Interviewer: The target is charged multivesicular body protein from Pentapetalae, possibly one domain of it. Its sequence is: MNLFNKKPDPKEALRDSKRGMQNATRGLEKEIGALQQEEKKLVAEIKRTAKTGNEAATKILARQLIRLRQQIANLQGSRAQMRHAQSSVAVGLKGANKAMETMNKWRLKSK
The starting binder is an antibody Fv, with heavy chain HC and light chain LC: VH: QVQLQQPGAELVKPGASVKLSCKASGYEFLIYYIHWVKQRPGRGLEWIGRILPLKDKTKYNEKFKSKATLTVDKPSSTAYMQLSSLTSEDSAVYYCAREGDSSPYTFAYWGQGTTLTVSS VL: QAVVTQESALTTSPGETVTLTCRSSTGAVQYFLSANWVQEKPDHLFTGLIGGFNIRVPGVPARFSGSLIGDKAALTITGAQTEDEAIYFCALSGRSYSVFGGGTKLTVL

Predicted complex (target, then binder):
């Protein structure tokens, strides 16, 4: 088959990748925020349960709080990893834009 | 050592209901989500839902909302899934799986699965 | 709900490094709270390998690692062994649901 498989413009492909990563970063930030709201509710529940004197229930809720905080910390690490990937894409896009500007300047000068 | 024990097989008739069990041990049962997963040959894995025993907090796959009911028995550290109005489409292997410690809703530890056969 | 896509099959050799990928129809896998990797061996033996994109389940050999490659999740087996011949499922998990991919059959020859 002689169909040319058209590659996307490199500048456009990088821009699409950056947009996808930005959208995913916003999604993860929303999920972290939701877990942080659950953390606040759990802290309040621990305080209420402790005031009733129910030590067993309070200990179980405290274990859950420890787990939730670890989960939030791990997700915050994943967000930092995504920000590094976004930074790499932005550097690539800046380089591609500069190369295009240079080629356009040369093209205009020759004509 | 996290263990999830399931019966090997269940045989039931169409139209009936069945309650599949998942006996947990080796960890604090109340604070970890348990998932239920369906496997049919050639159909891969389908997530049915999950339950957090402490608060009986559930989430269901929309496909299974009218089919499956997730419950727990806290004293025995046992999770249950009831499947209703059984048809041949419900014949499958059903697994329970517990989430891991470090990220929510993961599939870290698995039961051996129960083979459910719905046959007239 | 998202459709999760994995390679249907991959072949490797003992000692080689192989990478399996996991893609979501809804876009970047990072929209989910976690990407999970699960191994199925004969007789329906399921073992969790990776959760939270890159966090190994305790007891899983260090040759298994999880990562993000662009908008996909990846499982890399560094120095594959014959016992790694299995089906590998990706699962994407969020607050509302979890969804499994179709699985990748890894052959180690």
């Amino acid at each position: 088959m002689n169909l040319f498989n058209k590659k996307p413009d490199p500048k456009e492909a990088l821009r699409d990748s950056k947009r996808g990563m930005q959208n995913a970063t916003r999604g993860l930030e929303k999920e972290i925020g939701a877990l942080q709201q659950e953390e606040k509710k759990l802290v309040a529940e621990i305080k209420r349960t402790a005031k009733t004197g129910n030590e067993a229930a309070t200990k179980i809720l405290a274990r859950q709080l420890i787990r939730l905080r670890q989960q939030i910390a791990n997700l915050q690490g994943s967000r930092a990893q995504m920000r590094h990937a976004q930074s790499s894409v932005a550097v690539g896009l800046k380089g591609a834009n500069k190369a295009m500007e240079t080629m356009n300047k040369w093209r205009l000068k020759s004509k | 050592q996290v263990q999830l024990q399931q019966p090997g097989a269940e045989l039931v008739k169409p139209g009936a209901s069945v309650k599949l069990s998942c006996k947990a041990s080796g960890y604090e049962f109340l604070i970890y989500y348990i998932h239920w997963v369906k496997q049919r040959p050639g159909r891969g894995l389908e997530w049915i839902g999950r339950i957090l025993p402490l608060k009986d907090k559930t989430k269901y796959n929309e496909k299974f909302k009218s089919k499956a009911t997730l419950t727990v028995d806290k004293p025995s550290s046992t999770a249950y899934m009831q499947l209703s109005s059984l048809t041949s489409e419900d014949s499958a292997v059903y697994y329970c799986a517990r989430e891991g410690d470090s990220s929510p809703y993961t599939f870290a530890y698995w039961g051996q699965g129960t083979t459910l056969t719905v046959s007239s | 709900q998202a459709v999760v896509t994995q390679e249907s099959a991959l072949t490797t050799s003992p000692g080689e490094t192989v990478t399996l990928t996991c893609r979501s129809s809804t876009g970047a896998v990072q929209y989910f709270l976690s990407a999970n990797w699960v191994q199925e061996k004969p007789d329906h033996l399921f073992t969790g390998l990776i959760g939270g994109f890159n966090i190994r389940v305790p007891g899983v050999p260090a040759r298994f690692s999880g990562s993000l490659i662009g908008d996909k999740a990846a499982l890399t087996i560094t120095g594959a062994q014959t016992e790694d011949e299995a089906i590998y499922f990706c699962a994407l998990s969020g607050r509302s649901y979890s969804v499994f991919g179709g699985g990748t059959k890894l052959t180690v020859l």
What is this protein, and what does the antibody face?

Designer: Proteins of this family belong to the ESCRT-III machinery, which reshapes and cuts membranes. The site here is entirely helical and mixed in character. Acidic Glu31, Glu38 and Glu45 lie on one stretch, basic Arg63 and Arg67 on another, with greasy patches around Ile60, Leu61, Leu75 and Met82. Structures and outcomes alike are computed, not measured: "better" means a better predicted interface, and real binding is unknown. Antibody numbering simply counts along each chain.

Interviewer: The starting design is the first reference. Round one is HC Tyr32Asp + HC Pro104Phe. What do the old residues do?

Designer: In the reference, HC Tyr32, in CDR-H1, lies against target Arg67, and HC Pro104, in CDR-H3, rests on Gln71. With both mutations, predicted affinity falls sharply, so the reference stays. The model no longer settles on a trustworthy placement, which leaves no new contacts to read. One possible reason is the loss of the aromatic ring beside Arg67, since aspartate's opposite charge might have been expected to help there.

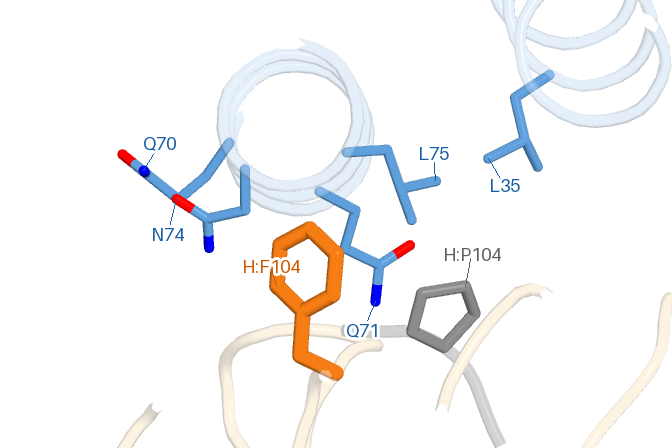
HC Pro104Phe near target Leu35, Gln70, Gln71, Asn74 and Leu75, with the old side chain gray, the new one orange and the target blue; the variant is laid onto the earlier design's pose. Dashes in these pictures mark polar contacts in a single prediction; the text counts only contacts that most of the models share.

Interviewer: Next comes HC Leu30Val + HC Ile31Arg + HC Leu54Phe + HC Gly100Phe. What is at stake?

Designer: Leu30 sits on Ile60. Ile31 covers Arg63 and Gln64, and its backbone hydrogen-bonds to Arg67. Leu54, in CDR-H2, only grazes Ile60 and Leu61, while the backbone of Gly100 hydrogen-bonds to Arg67. The combination ranks far worse and is dropped, with no reliable interface to inspect. Arginine at 31 would bring positive charge towards Arg63 and Arg67, a likely source of repulsion, but four mutations at once hide the individual effects.

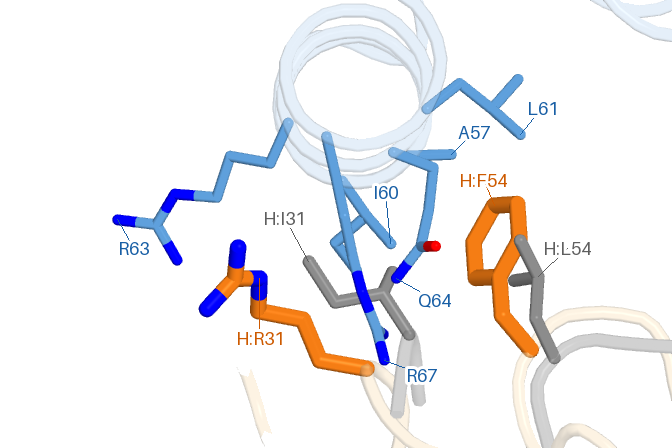
HC Ile31Arg and HC Leu54Phe near target Ala57, Ile60, Leu61, Arg63, Gln64 and Arg67.

Interviewer: Then HC Lys55Tyr + HC Ser102Leu?

Designer: Lys55, in CDR-H2, forms a salt bridge with Glu45, and the backbone of Ser102, in CDR-H3, hydrogen-bonds to Asn74. Computed binding goes up, and this pair becomes the new reference. Tyr55 now hydrogen-bonds to Glu45 and lies against it, while Leu102 leans on Gln70 instead of bonding to Asn74. The pose shifts, costing HC Lys57 its salt bridge with Glu38 and loosening LC Gln30 and LC Tyr31. Tyrosine probably suits Glu45 by offering both a polar group and a broad surface, though the pair was tested together.

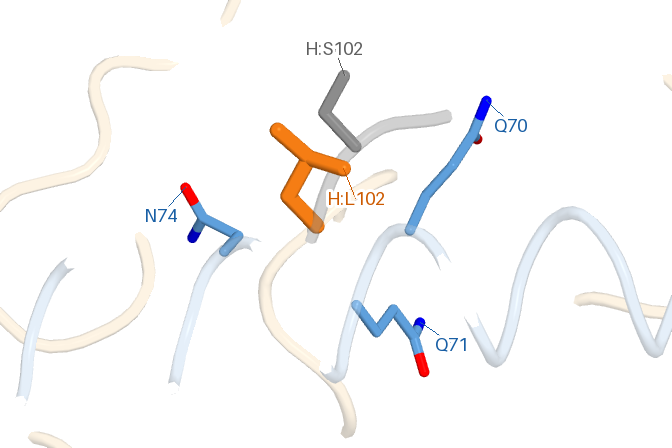
HC Ser102Leu near target Gln70, Gln71 and Asn74.

Interviewer: On that reference, HC Asp101Ser + HC Leu102Phe + HC Tyr105Phe + LC Arg95Gln. What do those four touch?

Designer: Asp101 only skims Arg67 and Gln71, Leu102 rests on Gln70, and Tyr105 is marginal near Glu31. LC Arg95, in CDR-L3, has the clearest role, a salt bridge with Glu31. Predicted binding is greatly reduced, and the reference is unchanged. No dependable pose emerges. Glutamine is polar but uncharged, so losing the attraction to Glu31 is a plausible contributor.

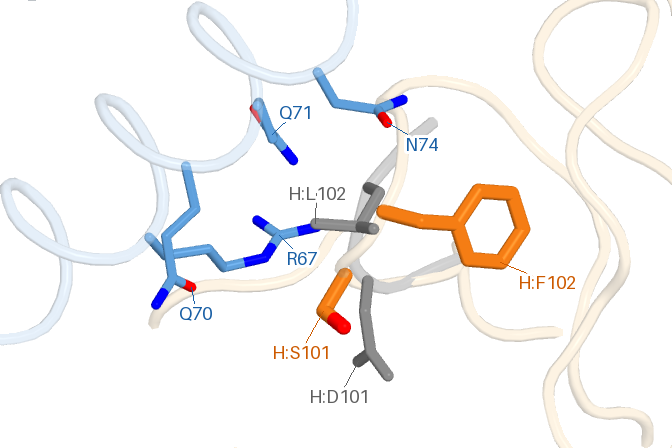
HC Asp101Ser and HC Leu102Phe near target Arg67, Gln70, Gln71 and Asn74, laid onto the earlier design's pose.

Interviewer: What about HC Tyr32Ile + HC Glu99Gln?

Designer: Both old residues meet Arg67: Tyr32 by packing, Glu99 through a salt bridge from CDR-H3. The variant ranks far worse than the reference, which remains in place, and the model again cannot place it with confidence. Together the mutations strip an aromatic ring and a negative charge from around one arginine, which may explain the drop without saying which matters more.

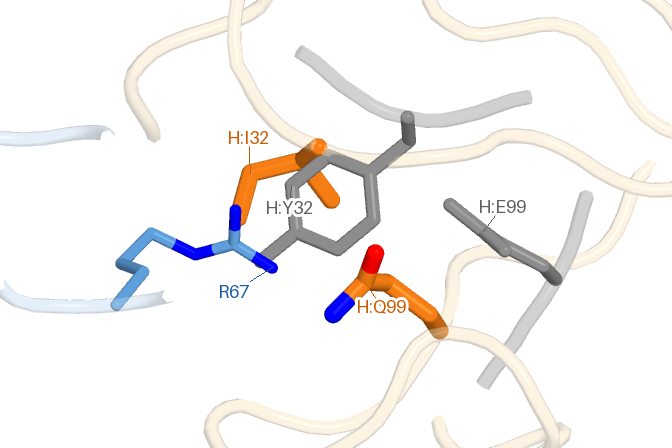
HC Tyr32Ile and HC Glu99Gln near target Arg67.

Interviewer: Now HC Leu102Ser + LC Leu33Ile, the first of which restores the starting residue.

Designer: Leu102 packs against Gln70, while LC Leu33, in CDR-L1, has no steady contact in this reference. Predicted affinity rises, and the double mutant takes over as the reference. Ser102 recovers the backbone hydrogen bond to Asn74, and LC Ile33 settles on Glu31. The pose moves too, bringing back the HC Lys57 salt bridge with Glu38 and the LC Gln30 contact with Met82. Those regained contacts fit the gain, but it can't be divided between the two mutations.

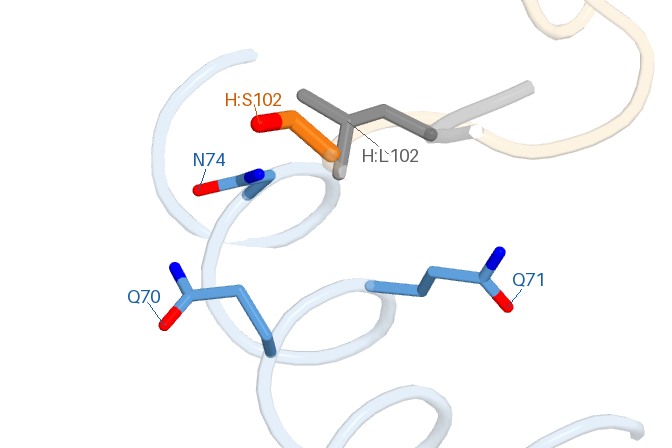
HC Leu102Ser near target Gln70, Gln71 and Asn74.

Interviewer: HC Gly100Leu + HC Pro104Ile puts bulk into CDR-H3. What is there beforehand?

Designer: Gly100 gives the backbone hydrogen bond to Arg67, and Pro104 lies on Gln71. The pair ranks worse, so neither mutation is kept. Yet Leu100 keeps the hydrogen bond and Ile104 still covers Gln71, with some shift in the pose. The listed contacts therefore don't account for the loss; added bulk in the loop is only a guess.

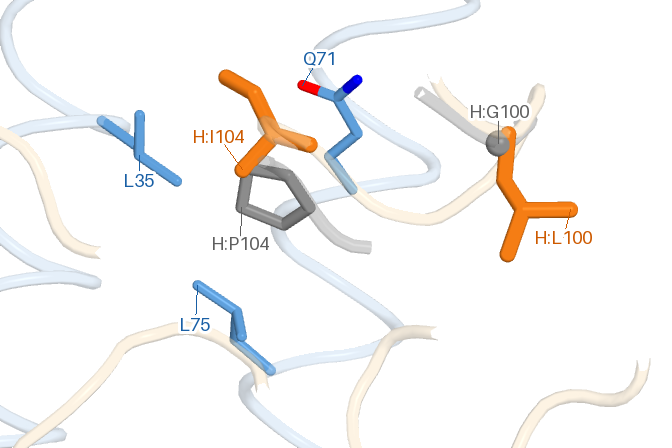
HC Gly100Leu and HC Pro104Ile near target Leu35, Gln71 and Leu75.

Interviewer: And HC Ile31Val + LC Phe32Asp + LC Asn54Ile + LC Arg95Gln?

Designer: Ile31 packs across Arg63, Gln64 and Arg67, with its backbone bonded to Arg67. LC Arg95 pairs with Glu31. LC Phe32 and LC Asn54 have no steady partner on the target. Predicted affinity is far lower, and the reference holds. The interface isn't resolved convincingly. As before, removing the positive charge of LC Arg95 may hurt, though three other mutations come with it.

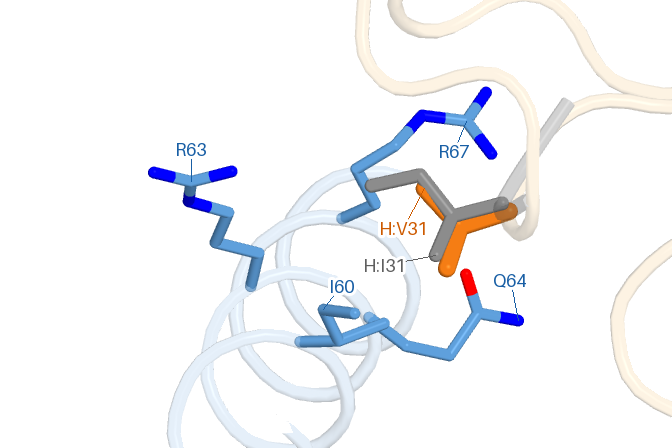
HC Ile31Val near target Ile60, Arg63, Gln64 and Arg67, laid onto the earlier design's pose.

Interviewer: HC Leu30Val + LC Phe53Val trims two greasy side chains. Where do they sit?

Designer: HC Leu30 is on Ile60, and LC Phe53, in CDR-L2, is on Met82. Computed binding goes down, and the mutations are not carried forward. Val30 still reaches Ile60, but LC Val53 loses Met82. LC Tyr31 and LC Phe32 pick up Ser78, Gly27 and Leu28, while HC Lys57, LC Gln30 and LC Ile33 let go of their partners. The smaller valine at LC 53 likely leaves Met82 less well covered.

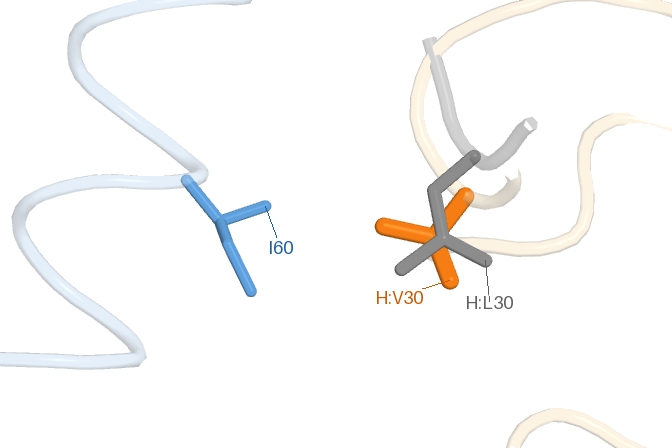
HC Leu30Val near target Ile60.

Interviewer: Next, HC Leu30Trp + HC Glu99Asp + HC Asp101His + LC Tyr31Thr.

Designer: Leu30 packs on Ile60, Glu99 bridges to Arg67, Asp101 is peripheral near Arg67 and Gln71, and LC Tyr31 touches Asn23. This one ranks far worse, leaving the reference alone. The binder adopts a different pose: Trp30 lands on Lys59, Asp99 finds no steady partner, His101 hovers near Glu39 and Arg69, and LC Thr31 meets His84. Aspartate is shorter than glutamate, which may make Arg67 harder to hold, but the whole arrangement has changed.

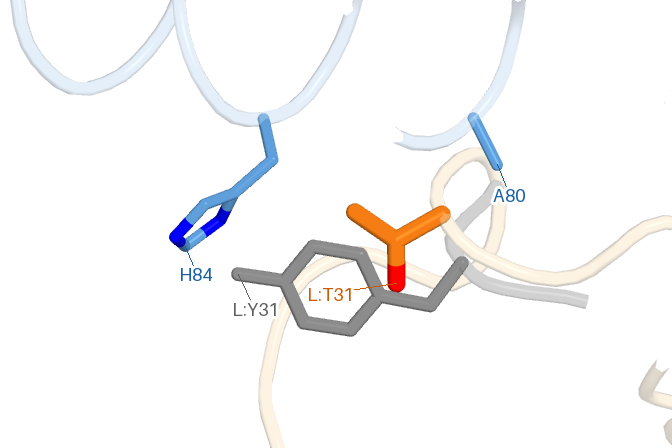
LC Tyr31Thr near target Ala80 and His84, with the old binder laid onto the new pose.

Interviewer: HC Lys57Arg + LC Tyr31Thr + LC Asn54Val + LC Arg56Ile keeps one charge and removes another.

Designer: Lys57 forms a salt bridge with Glu38, and LC Tyr31 rests on Asn23. LC Asn54 and LC Arg56, both in CDR-L2, lack steady contacts. Predicted binding is reduced, and the reference survives. Arg57 keeps the salt bridge and LC Thr31 still reaches Asn23, while positions 54 and 56 remain without partners. The pose shifts, but nothing in these contacts clearly explains the decline.

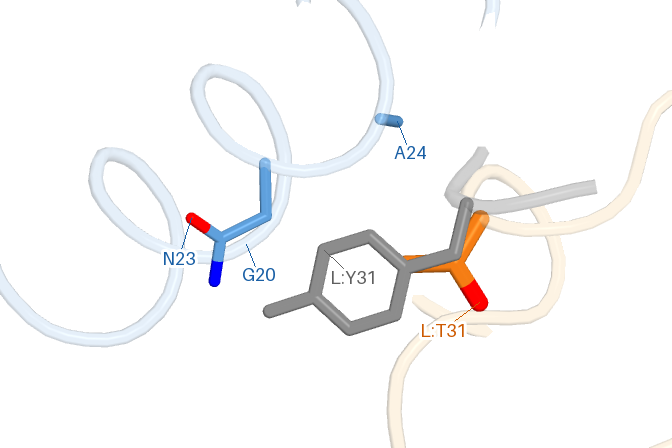
LC Tyr31Thr near target Gly20, Asn23 and Ala24.

Interviewer: What does LC Tyr31Ala + LC Arg95Glu do?

Designer: It removes the tyrosine on Asn23 and reverses the charge of the arginine paired with Glu31. Predicted affinity drops steeply, the reference stays, and no credible pose appears. Glutamate facing Glu31 should be repelled, so the charge reversal is a reasonable suspect, though LC Tyr31Ala could also contribute.

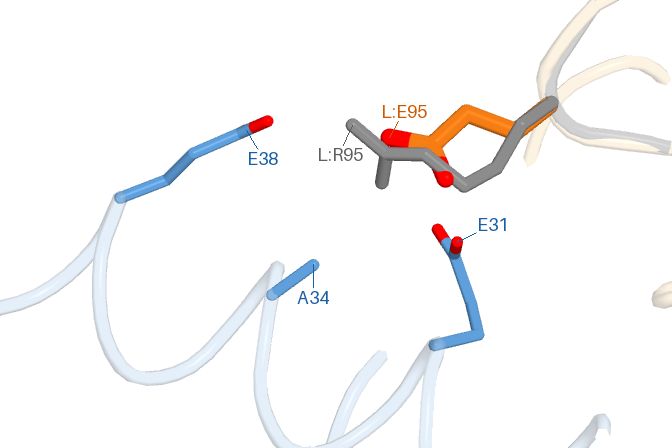
LC Arg95Glu near target Glu31, Ala34 and Glu38, laid onto the earlier design's pose.

Interviewer: HC Glu99Asp returns, this time with LC Asn54Leu.

Designer: Glu99 holds Arg67 by a salt bridge, and LC Asn54 has no steady contact. The pair ranks worse than the reference and is set aside. Asp99 now barely meets Arg67, while LC Leu54 comes only loosely near Gln81. The acid's charge is preserved, so its shorter reach probably matters.

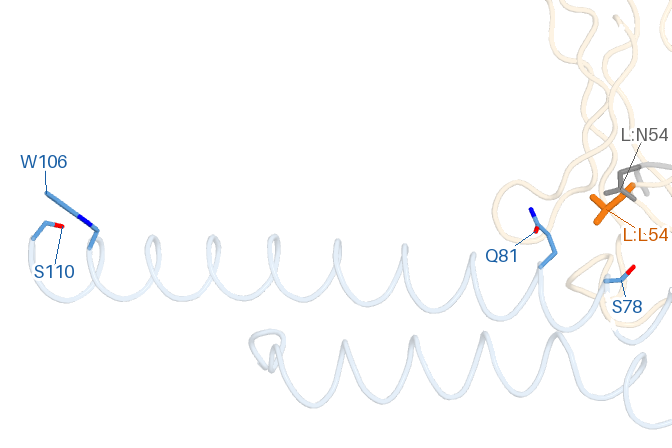
LC Asn54Leu near target Ser78, Gln81, Trp106 and Ser110.

Interviewer: How about HC Leu52Gly + LC Tyr31Phe?

Designer: HC Leu52, in CDR-H2, just brushes Gln64, and LC Tyr31 sits against Asn23. Predicted affinity is lower, and the reference is retained. Gly52 touches nothing steadily, and LC Phe31 moves to Ala24. LC Ile33 gains Leu28 and LC Ile55 gains Asn74, so the contacts point both ways and leave the result unexplained.

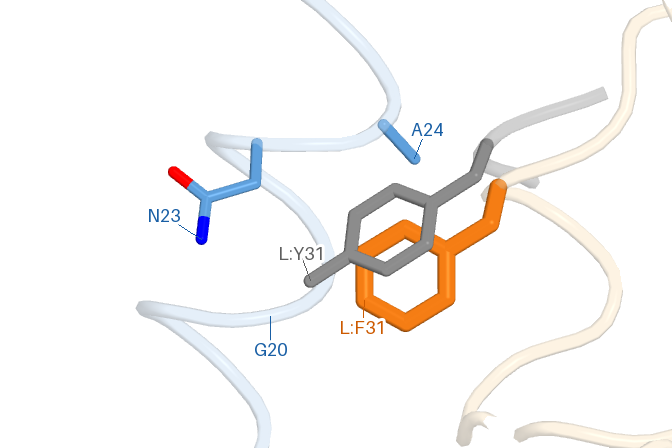
LC Tyr31Phe near target Gly20, Asn23 and Ala24.

Interviewer: HC Glu28Trp + LC Arg56Asn?

Designer: Glu28, in CDR-H1, makes a salt bridge with Arg63; LC Arg56 is idle. The outcome is a large fall in computed binding, and the reference keeps its place. The model offers no firm interface. Tryptophan has no negative charge to pair with Arg63, which is the likeliest reason available.

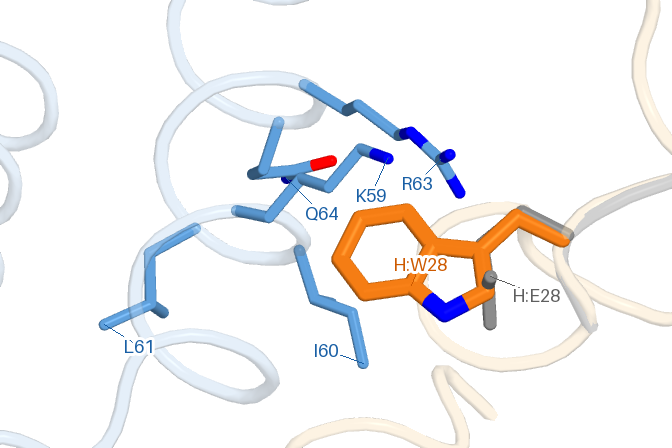
HC Glu28Trp near target Lys59, Ile60, Leu61, Arg63 and Gln64, laid onto the earlier design's pose.

Interviewer: Now HC Leu54Tyr + HC Asp101Tyr + HC Ser103Val + LC Gln30Gly. What do they replace?

Designer: Leu54 packs on Leu61. Asp101 and Ser103 make only fringe contacts, the former near Arg67 and Gln71, the latter near Gln71. LC Gln30 lies on Ala24 and Met82. The set ranks better and becomes the new reference. Tyr54 stays on Leu61. Tyr101 packs on Arg67 and Gln70, and its backbone hydrogen-bonds to Arg67 and Gln71. Val103 remains marginal, and LC Gly30 forms a backbone-to-backbone hydrogen bond with Leu28. LC Asn54 also bonds to Gln81 and LC Ile55 reaches Asn74, although HC Ile31 gives up its packing on Arg67. The broad aromatic surface of Tyr101 is a plausible help, but no single mutation is isolated.

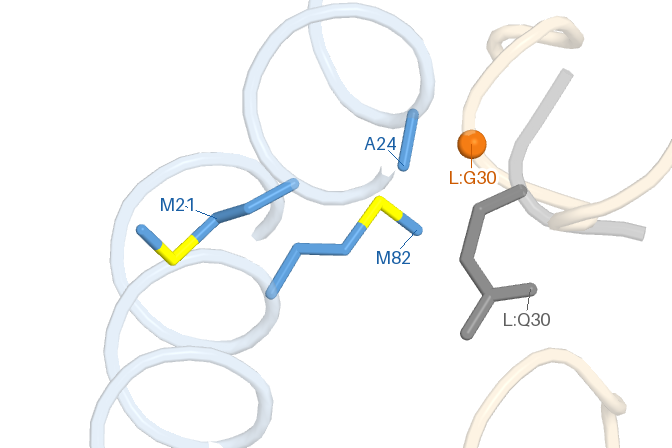
LC Gln30Gly near target Met21, Ala24 and Met82.

Interviewer: On this reference, HC Ile34Met + HC Tyr54Phe?

Designer: Ile34 has no steady target contact, and Tyr54 packs on Leu61. Predicted binding is essentially unchanged, so the reference stays. Met34 remains uninvolved, and Phe54 still covers Leu61. That suggests the ring matters more than its hydroxyl at position 54, unless the two mutations offset each other.

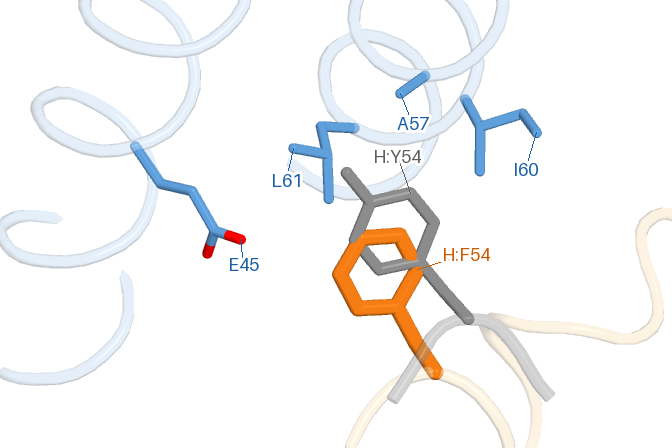
HC Tyr54Phe near target Glu45, Ala57, Ile60 and Leu61.

Interviewer: And HC Lys57Ala + LC Gly94Asn?

Designer: In this reference Lys57 is only loosely near Glu38, and LC Gly94 touches nothing steadily. Predicted affinity holds about level, and the reference is not replaced. Ala57 and LC Asn94 make no steady contact. HC Tyr105 gains a hydrogen bond to Glu31, while LC Arg95 loses its packing on Ala34. Lys57 probably has little to lose because its contact is already weak.

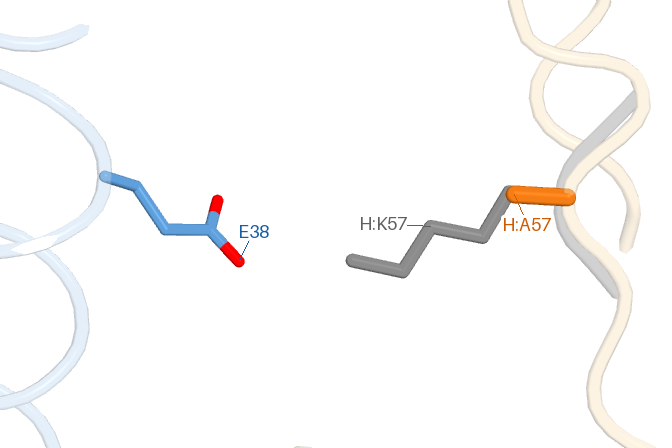
HC Lys57Ala near target Glu38.

Interviewer: Which design finishes as the best, and how does it compare with the start?

Designer: The one carrying HC Lys55Tyr + HC Leu54Tyr + HC Asp101Tyr + HC Ser103Val + LC Gln30Gly + LC Leu33Ile, with HC Ser102 as it was at the start. It ranks far better than the starting design, and its interface is modelled with confidence. The final sequences are: VH: QVQLQQPGAELVKPGASVKLSCKASGYEFLIYYIHWVKQRPGRGLEWIGRILPYYDKTKYNEKFKSKATLTVDKPSSTAYMQLSSLTSEDSAVYYCAREGYSVPYTFAYWGQGTTLTVSS VL: QAVVTQESALTTSPGETVTLTCRSSTGAVGYFISANWVQEKPDHLFTGLIGGFNIRVPGVPARFSGSLIGDKAALTITGAQTEDEAIYFCALSGRSYSVFGGGTKLTVL

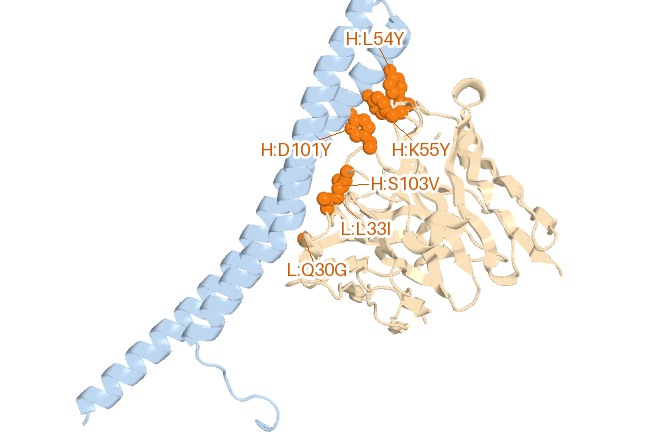
The whole final complex, target pale blue and binder pale orange, with side chains that differ from the start shown as orange spheres.

Interviewer: So what does this target want from a binder?

Designer: The predictions favor matching its charges. Acid belongs opposite the arginines: HC Glu28 at Arg63 and HC Glu99 at Arg67. At 99, both glutamine and the shorter aspartate appear only in losing combinations. On the light chain, a positive Arg95 suits the acidic stretch, packing on Glu31 and bridging to Glu38 in the final model. Every variant that neutralizes or reverses it does far worse, always alongside other mutations.

Aromatic side chains also fit. HC Tyr32 and HC Tyr101 lie on Arg67, HC Tyr55 serves Glu45, and a ring at HC 54 covers Leu61, with tyrosine and phenylalanine about equal there in the final background. Greasy residues belong at HC Leu30 on Ile60, HC Ile31 over Arg63 and Gln64, LC Ile33 on Glu31 and Leu75, and LC Phe53 on Met82. In CDR-H3, the backbones of Gly100, Tyr101 and Ser102 supply hydrogen bonds, and Pro104 packs on Leu35 and Gln71.

What to avoid is positive charge at HC 31, bulk at HC 100, replacements for HC Pro104, and loss of the ring at HC 32. Those warnings come from combined mutations, so they are leads rather than proven rules. HC Lys57 looks more dispensable: alanine there, together with LC Gly94Asn, leaves the prediction about level. Finally, keeping a contact isn't enough, since several variants preserve theirs and still rank worse.